# Designing a minibinder against a Sunxiuqinia HPt domain-containing protein

A phenylalanine on one of the target's helices is the most distinctive residue of this site, with isoleucines, serines, glutamines and lysines around it. The target is an HPt domain-containing protein from Sunxiuqinia, possibly just one domain of it, and the binder is an 88-residue helical miniprotein.

Target sequence: MTNRDDNQTPDHLAYSVKKIQAFAQGDQTSLRLILDSFIQSTRQNLQEFENLLSERHRNDLAELAHKMRSMFLQLDATGLAQHLYELEENRLNDKQWRETAEVALRQAKELVKTIQADYQLNNTP

Starting binder: DEDEDEDEEEAERILRALIRFFGFDDPDELYEPLRALERRLKRRPTPANAHGLAILERMFEMLENGPSEDTFVLVILAFIGIVRSLAQ

All structures and outcomes here are computed predictions, not measurements. Each candidate makes one or more replacements in the template, the best design so far, and replacements carry forward only when a candidate becomes the new template. Replaced residues always belong to the binder, and the residues they touch belong to the target.

## Candidate 1

Q: Binder Met59, in helix 3, rests against target Phe23. Is there any binding penalty from Met59 to Tyr?

A: Yes, a penalty is predicted, and the complex has no reliable pose. A rigid, bulky ring probably fits beside Phe23 less easily than flexible methionine.

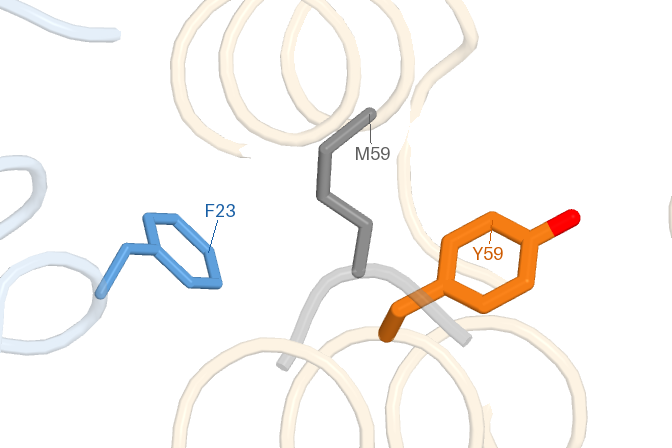
Met59 to Tyr beside target Phe23, with the old side chain in gray, the new one in orange and target residues in blue. Here and below, any dashes link polar atoms that lie close in one sampled model; the text counts only contacts that most of the models share.

## Candidate 2

Q: Met59 lies against target Phe23. In helix 4, Leu74 meets target Ile20, Phe23 and Gln74, while Val75 only grazes Phe23. Is binding impaired by Met59 to Leu, Leu74 to Ile and Val75 to Gln?

A: Yes, predicted binding is impaired, and the binder's placement is uncertain. Leucine and isoleucine are still hydrophobic, so shape may matter around Phe23, though the polar glutamine could also be responsible.

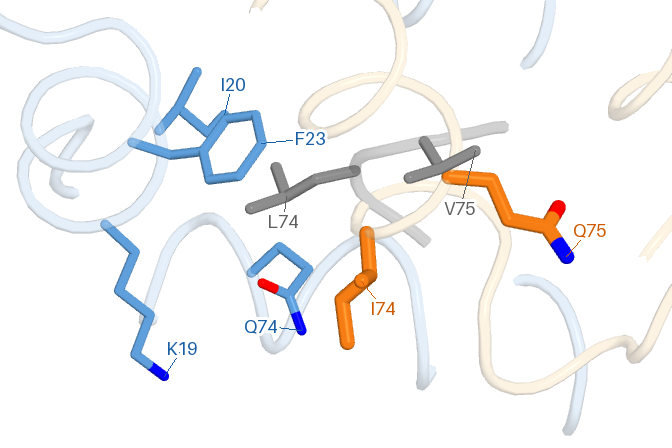
Leu74 to Ile and Val75 to Gln, with target Lys19, Ile20, Phe23 and Gln74.

## Candidate 3

Q: His51, in helix 3, touches target Thr29 and hydrogen-bonds to Ser30. In helix 4, Leu77 contacts target Ile34, Ser37 and Phe38, with a backbone hydrogen bond to Ser37, and Ala87 has no steady partner. Would a variant with His51 to Tyr, Leu77 to Met and Ala87 to Leu bind better or worse than the template?

A: Worse; predicted binding drops. No dependable pose emerges, and the three replacements cannot be separated.

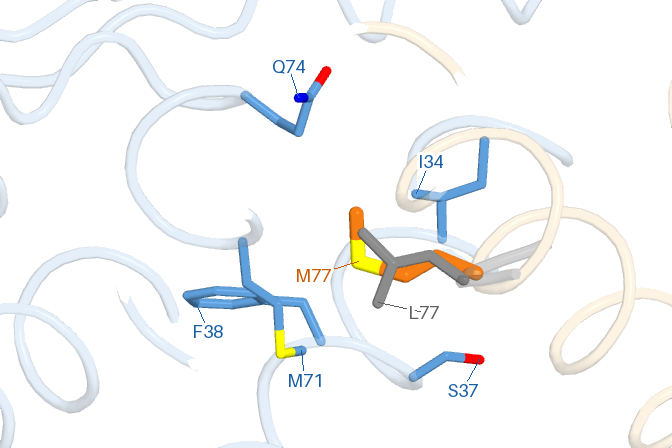
Leu77 to Met, with target Ile34, Ser37, Phe38, Met71 and Gln74.

## Candidate 4

Q: Ile55, in helix 3, sits against target Ser30 and Leu33. Does Ile55 to Met leave binding better or worse?

A: Far better, by prediction, and this becomes the template. Met55 keeps both contacts and also reaches target Ile34. Binder His51 gains a hydrogen bond to target Asp27 and packs against Ser30. The longer, unbranched side chain probably fills this largely hydrophobic patch better and lets helix 3 settle.

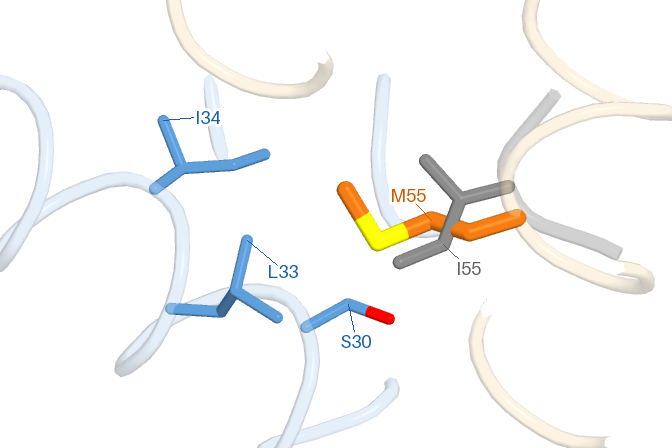
Ile55 to Met, with target Ser30, Leu33 and Ile34.

## Candidate 5

Q: Met55 covers target Ser30, Leu33 and Ile34. Glu69, in helix 4, hydrogen-bonds to target Ser70, and terminal Gln88 makes no lasting contact. What happens to binding with Met55 to Asn, Glu69 to Asn and Gln88 to Trp?

A: Predicted binding decreases sharply, leaving no trustworthy pose. Short, polar asparagine seems a poor match for target Leu33 and Ile34, but the other replacements may contribute.

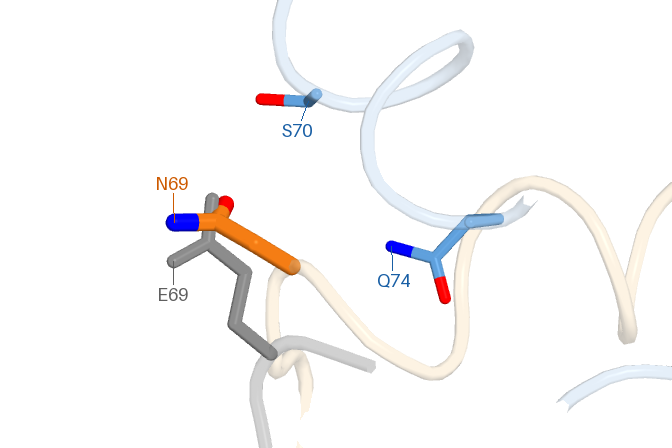
Glu69 to Asn, with the variant laid onto the earlier design's pose, beside target Ser70 and Gln74.

## Candidate 6

Q: His51 now hydrogen-bonds to target Asp27 and Ser30 and lies against Thr29 and Ser30. Is there any binding penalty from His51 to Tyr alone?

A: Yes, a large predicted penalty, with no convincing placement of the binder. Compact histidine can both donate and accept hydrogen bonds, and the longer tyrosine may suit this polar edge less well.

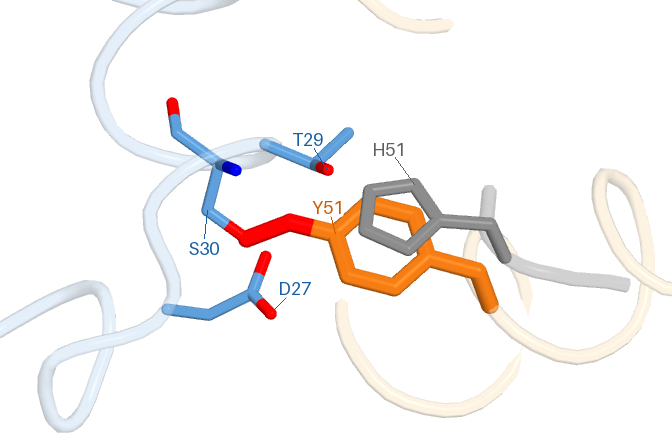
His51 to Tyr, with target Asp27, Thr29 and Ser30.

## Candidate 7

Q: Gly81, in helix 4, just brushes target Leu33 and Ser37. Is binding impaired by Gly81 to Ala?

A: Yes, it is predicted to be severely impaired, and the pose is unresolved. Alanine usually stabilizes a helix, but in this template even an added methyl group may be hard to accommodate.

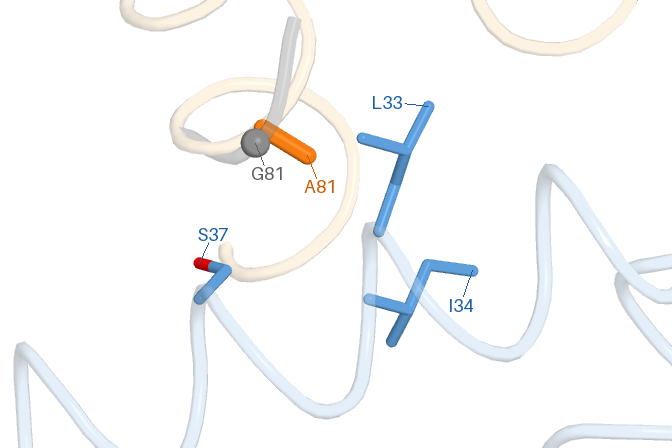
Gly81 to Ala, with target Leu33, Ile34 and Ser37.

## Candidate 8

Q: Ile19, in helix 1, grazes target Lys67, and Phe22, in a loop, leans on the same lysine. Arg40, in helix 2, has no steady partner. Would a variant with Ile19 to Glu, Phe22 to Val and Arg40 to Tyr bind better or worse?

A: Better; predicted binding improves, and all three enter the template. Val22 keeps the Lys67 contact, Glu19 lightly touches target Gln44 and Lys67, and Tyr40 makes no steady contact. A negative charge near the lysine might help, but no salt bridge appears, and the contacts single out no cause.

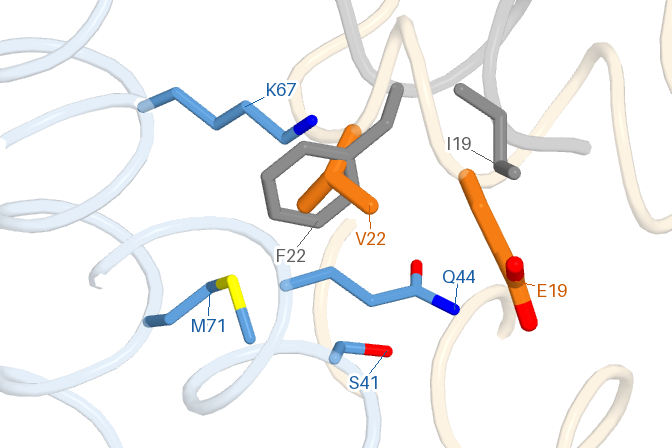
Phe22 to Val and Ile19 to Glu, with target Ser41, Gln44, Lys67 and Met71.

## Candidate 9

Q: Pro33 in helix 2 and Gly52 in helix 3 make no steady target contact, and Gly81 skims target Leu33 and Ser37. Do Pro33 to Leu, Gly52 to Leu and Gly81 to Ala leave binding better or worse?

A: Better, as modelled, and this becomes the template. Ala81 packs against target Ile34, Leu52 grazes target Leu33, and the binder's own Leu33 has no steady partner.

Contacts shift along helix 4. Binder Leu77 gains target Met71 and Gln74, and binder Arg84 hydrogen-bonds to the backbone of target Ser37. Binder Glu69 loses its bond to target Ser70, while binder Asp70 and Val73 stop packing against target Gln74 and Met71, respectively.

Ala81 alone lowered predicted binding in an earlier template, so its effect appears to depend on context. Replacing proline and glycine may steady the helices in an arrangement that has room for it.

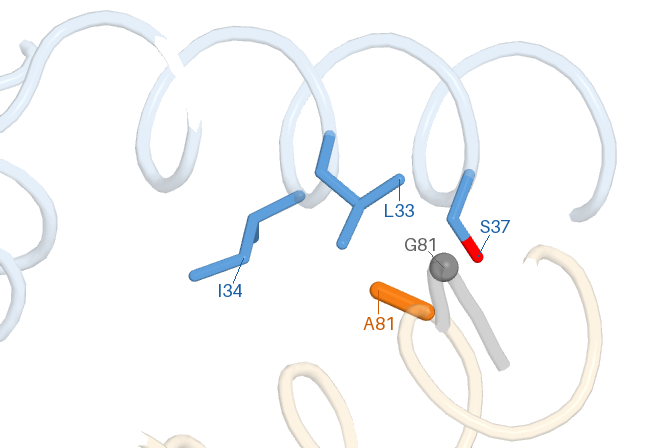
Gly81 to Ala, with target Leu33, Ile34 and Ser37.

## Candidate 10

Q: In this template, His51 hydrogen-bonds to target Asp27 and Ser30. What happens to binding with His51 to Tyr?

A: Predicted binding decreases. Tyr51 keeps both hydrogen bonds, adds one to the Ser30 backbone and touches target Thr29, so the contacts do not explain the loss. Still, histidine comes out ahead in both direct comparisons.

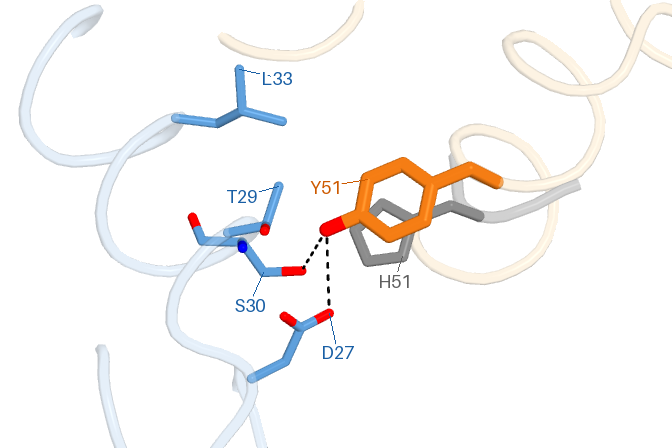
His51 to Tyr, with target Asp27, Thr29, Ser30 and Leu33.

## Candidate 11

Q: Val22 touches target Lys67, Leu74 meets target Ile20 and Phe23, and Ala78, in helix 4, also sits against Phe23. Is there any binding penalty from Val22 to Phe, Leu74 to Thr and Ala78 to Leu?

A: Yes, a heavy one is predicted, with no credible pose. Threonine may leave the hydrophobic patch poorly covered, while leucine may crowd Phe23. Neither effect is isolated.

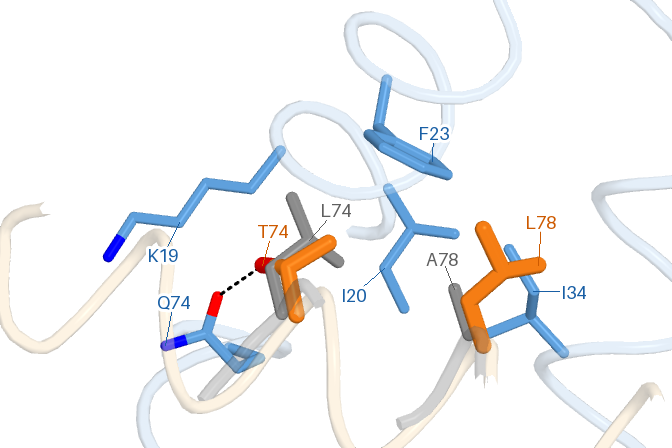
Leu74 to Thr and Ala78 to Leu, with target Lys19, Ile20, Phe23, Ile34 and Gln74.

## Candidate 12

Q: Glu19 and the loop residue Gly66 have no steady partners in this template, and Met59 rests on target Phe23. Is binding impaired by Glu19 to Phe, Met59 to Ala and Gly66 to Asp?

A: Yes, modelled binding is impaired. Phe19 packs against target Ser41 and Gln44, Ala59 still touches Phe23, and Asp66 finds no partner. However, binder Asp70 loses its salt bridge to target Lys19, and binder Arg84 loses its hydrogen bonds to target Ser37. These losses, perhaps with thinner packing on Phe23, may outweigh the new contacts.

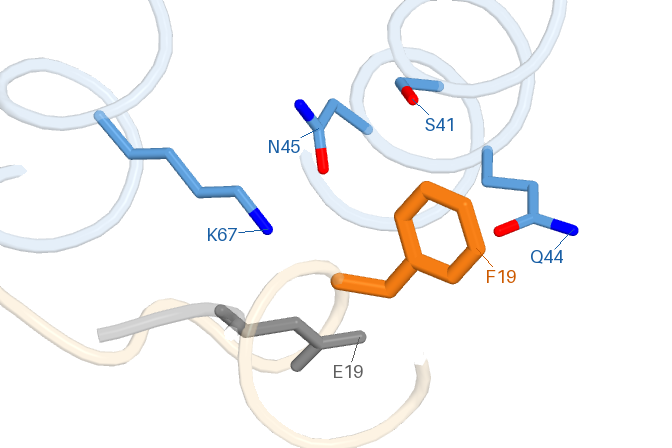
Glu19 to Phe, with the old binder laid onto the new pose, near target Ser41, Gln44, Asn45 and Lys67.

## Candidate 13

Q: Glu19 has no steady partner, Leu74 contacts target Ile20 and Phe23, and Ser85, in helix 4, brushes target Leu33. Would a variant with Glu19 to Gln, Leu74 to Tyr and Ser85 to Trp bind better or worse?

A: Much worse; predicted binding plunges, and the binder cannot be placed reliably. Either large aromatic side chain could hold helix 4 away from the target.

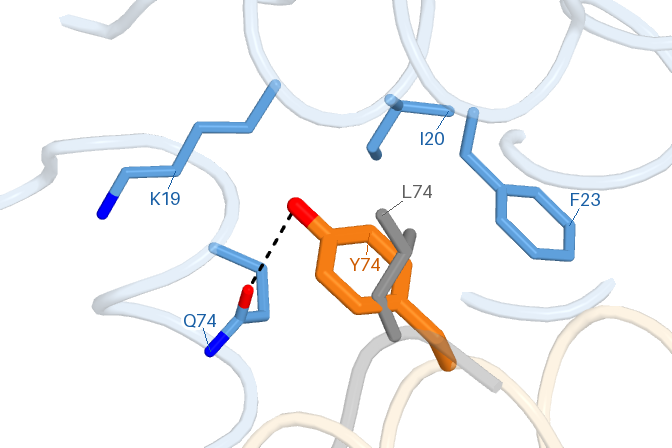
Leu74 to Tyr, with target Lys19, Ile20, Phe23 and Gln74.

## Candidate 14

Q: Arg58, in helix 3, lies along target Phe23 and Gln25 and hydrogen-bonds to the Phe23 backbone. Leu74 meets target Ile20 and Phe23, and Leu77 meets target Met71 and Gln74. Do Arg58 to Met, Leu74 to Phe and Leu77 to Phe leave binding better or worse?

A: Far worse, by prediction, with no settled pose. Methionine cannot supply arginine's hydrogen bond, and the two rings may overfill spaces that suit leucine.

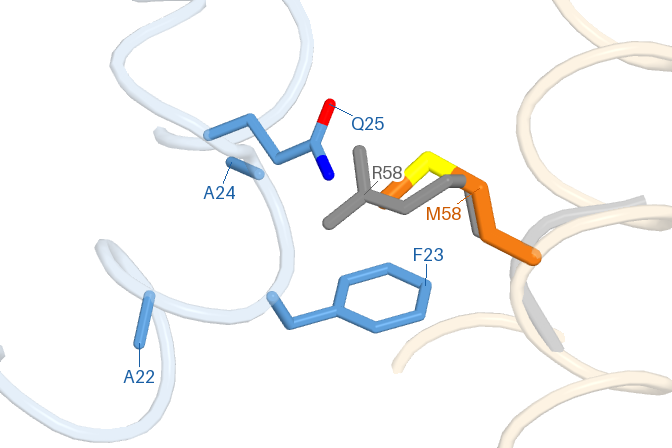
Arg58 to Met, with target Ala22, Phe23, Ala24 and Gln25.

## Candidate 15

Q: Met59 and Ala78 both touch target Phe23, and Asp70, in helix 4, forms a salt bridge with target Lys19. What happens to binding with Met59 to Leu, Asp70 to Leu and Ala78 to Met?

A: Predicted binding falls steeply, and the pose is uncertain. Leucine cannot pair with the lysine's charge, and the other replacements reshape the surface facing Phe23. Any of these could be responsible.

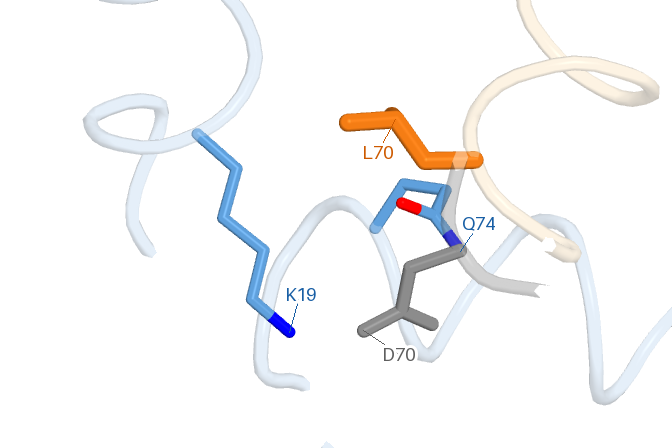
Asp70 to Leu, with target Lys19 and Gln74.

## Candidate 16

Q: Glu19 makes no lasting contact, while Met59 and Ala78 flank target Phe23. Is there any binding penalty from Glu19 to Ala, Met59 to Ile and Ala78 to Asn?

A: Yes, a large penalty is computed, and no reliable pose remains. Branched isoleucine and larger, polar asparagine may both fit poorly against the ring.

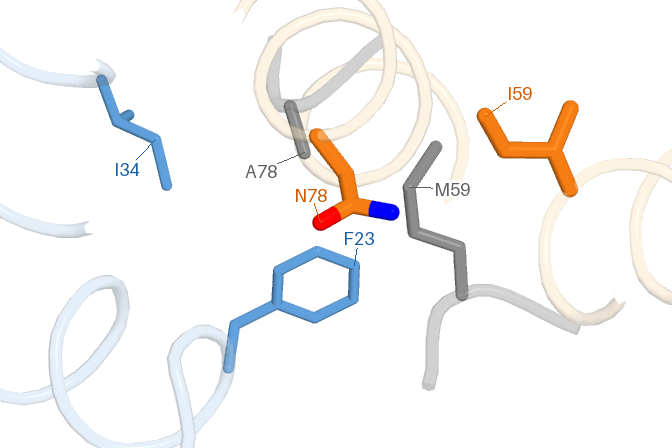
Ala78 to Asn and Met59 to Ile, with target Phe23 and Ile34.

## Candidate 17

Q: Glu19 has no steady partner, Met55 lies against target Ser30 and Ile34, and Asp70 pairs with target Lys19. Is binding impaired by Glu19 to Lys, Met55 to Arg and Asp70 to Asn?

A: Yes, predicted binding is badly impaired, with no dependable placement. Arginine brings charge to a hydrophobic patch, asparagine cannot form the salt bridge, and the new lysine may repel target Lys67. Their shares of the loss are unknown.

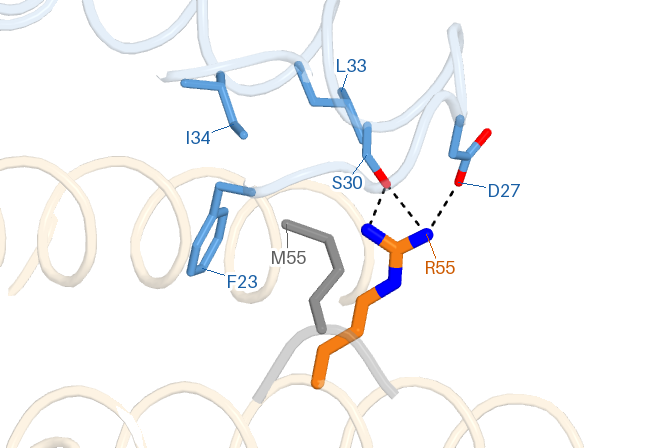
Met55 to Arg, with target Phe23, Asp27, Ser30, Leu33 and Ile34.

## What this target wants

The best design is candidate 9, which has a confidently modelled interface and is predicted to bind far better than the start. It carries Ile19 to Glu, Phe22 to Val, Pro33 to Leu, Arg40 to Tyr, Gly52 to Leu, Ile55 to Met and Gly81 to Ala.

Final binder: DEDEDEDEEEAERILRALERFVGFDDPDELYELLRALERYLKRRPTPANAHLLAMLERMFEMLENGPSEDTFVLVILAFIAIVRSLAQ

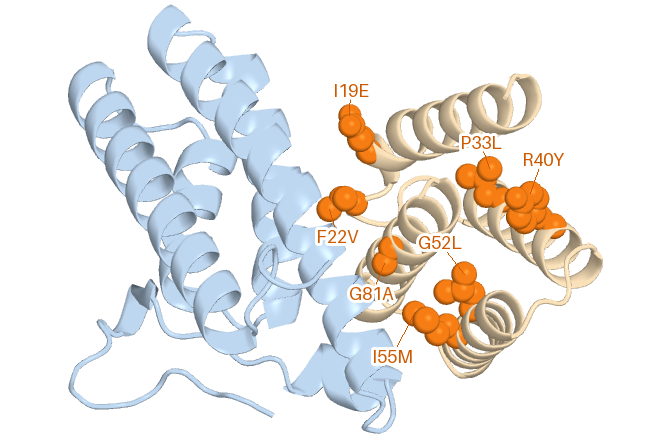
The whole final complex, with the target in pale blue, the binder in pale orange and side chains that differ from the start as orange spheres.

The predictions favor a close, mostly aliphatic fit around target Phe23, built from binder Met59, Met62, Leu74 and small Ala78. They favor long, flexible methionine at binder position 55, reaching target Ile34, which is the only gain traced to a single replacement. Binder Ala81 also meets Ile34, though it is favored only in combination with other changes. Binder Val73 and Leu77 extend the packing across target Ser70, Met71 and Gln74, and binder Val22 rests on target Lys67.

Around this core, the favored design has polar anchors. Binder His51 bonds to target Asp27 and Ser30, binder Arg58 to the target's Phe23 backbone, binder Asp70 to target Lys19, and binder Arg84 to target Ser37 and Ser41.

The predictions argue most directly against tyrosine at binder positions 51 and 59. More tentatively, because these replacements come only in groups, they disfavor polar or charged residues at 55, aromatic rings at 74 and 77, branching next to the backbone at 59 and 74, anything larger than alanine at 78, and losing the negative charge at 70.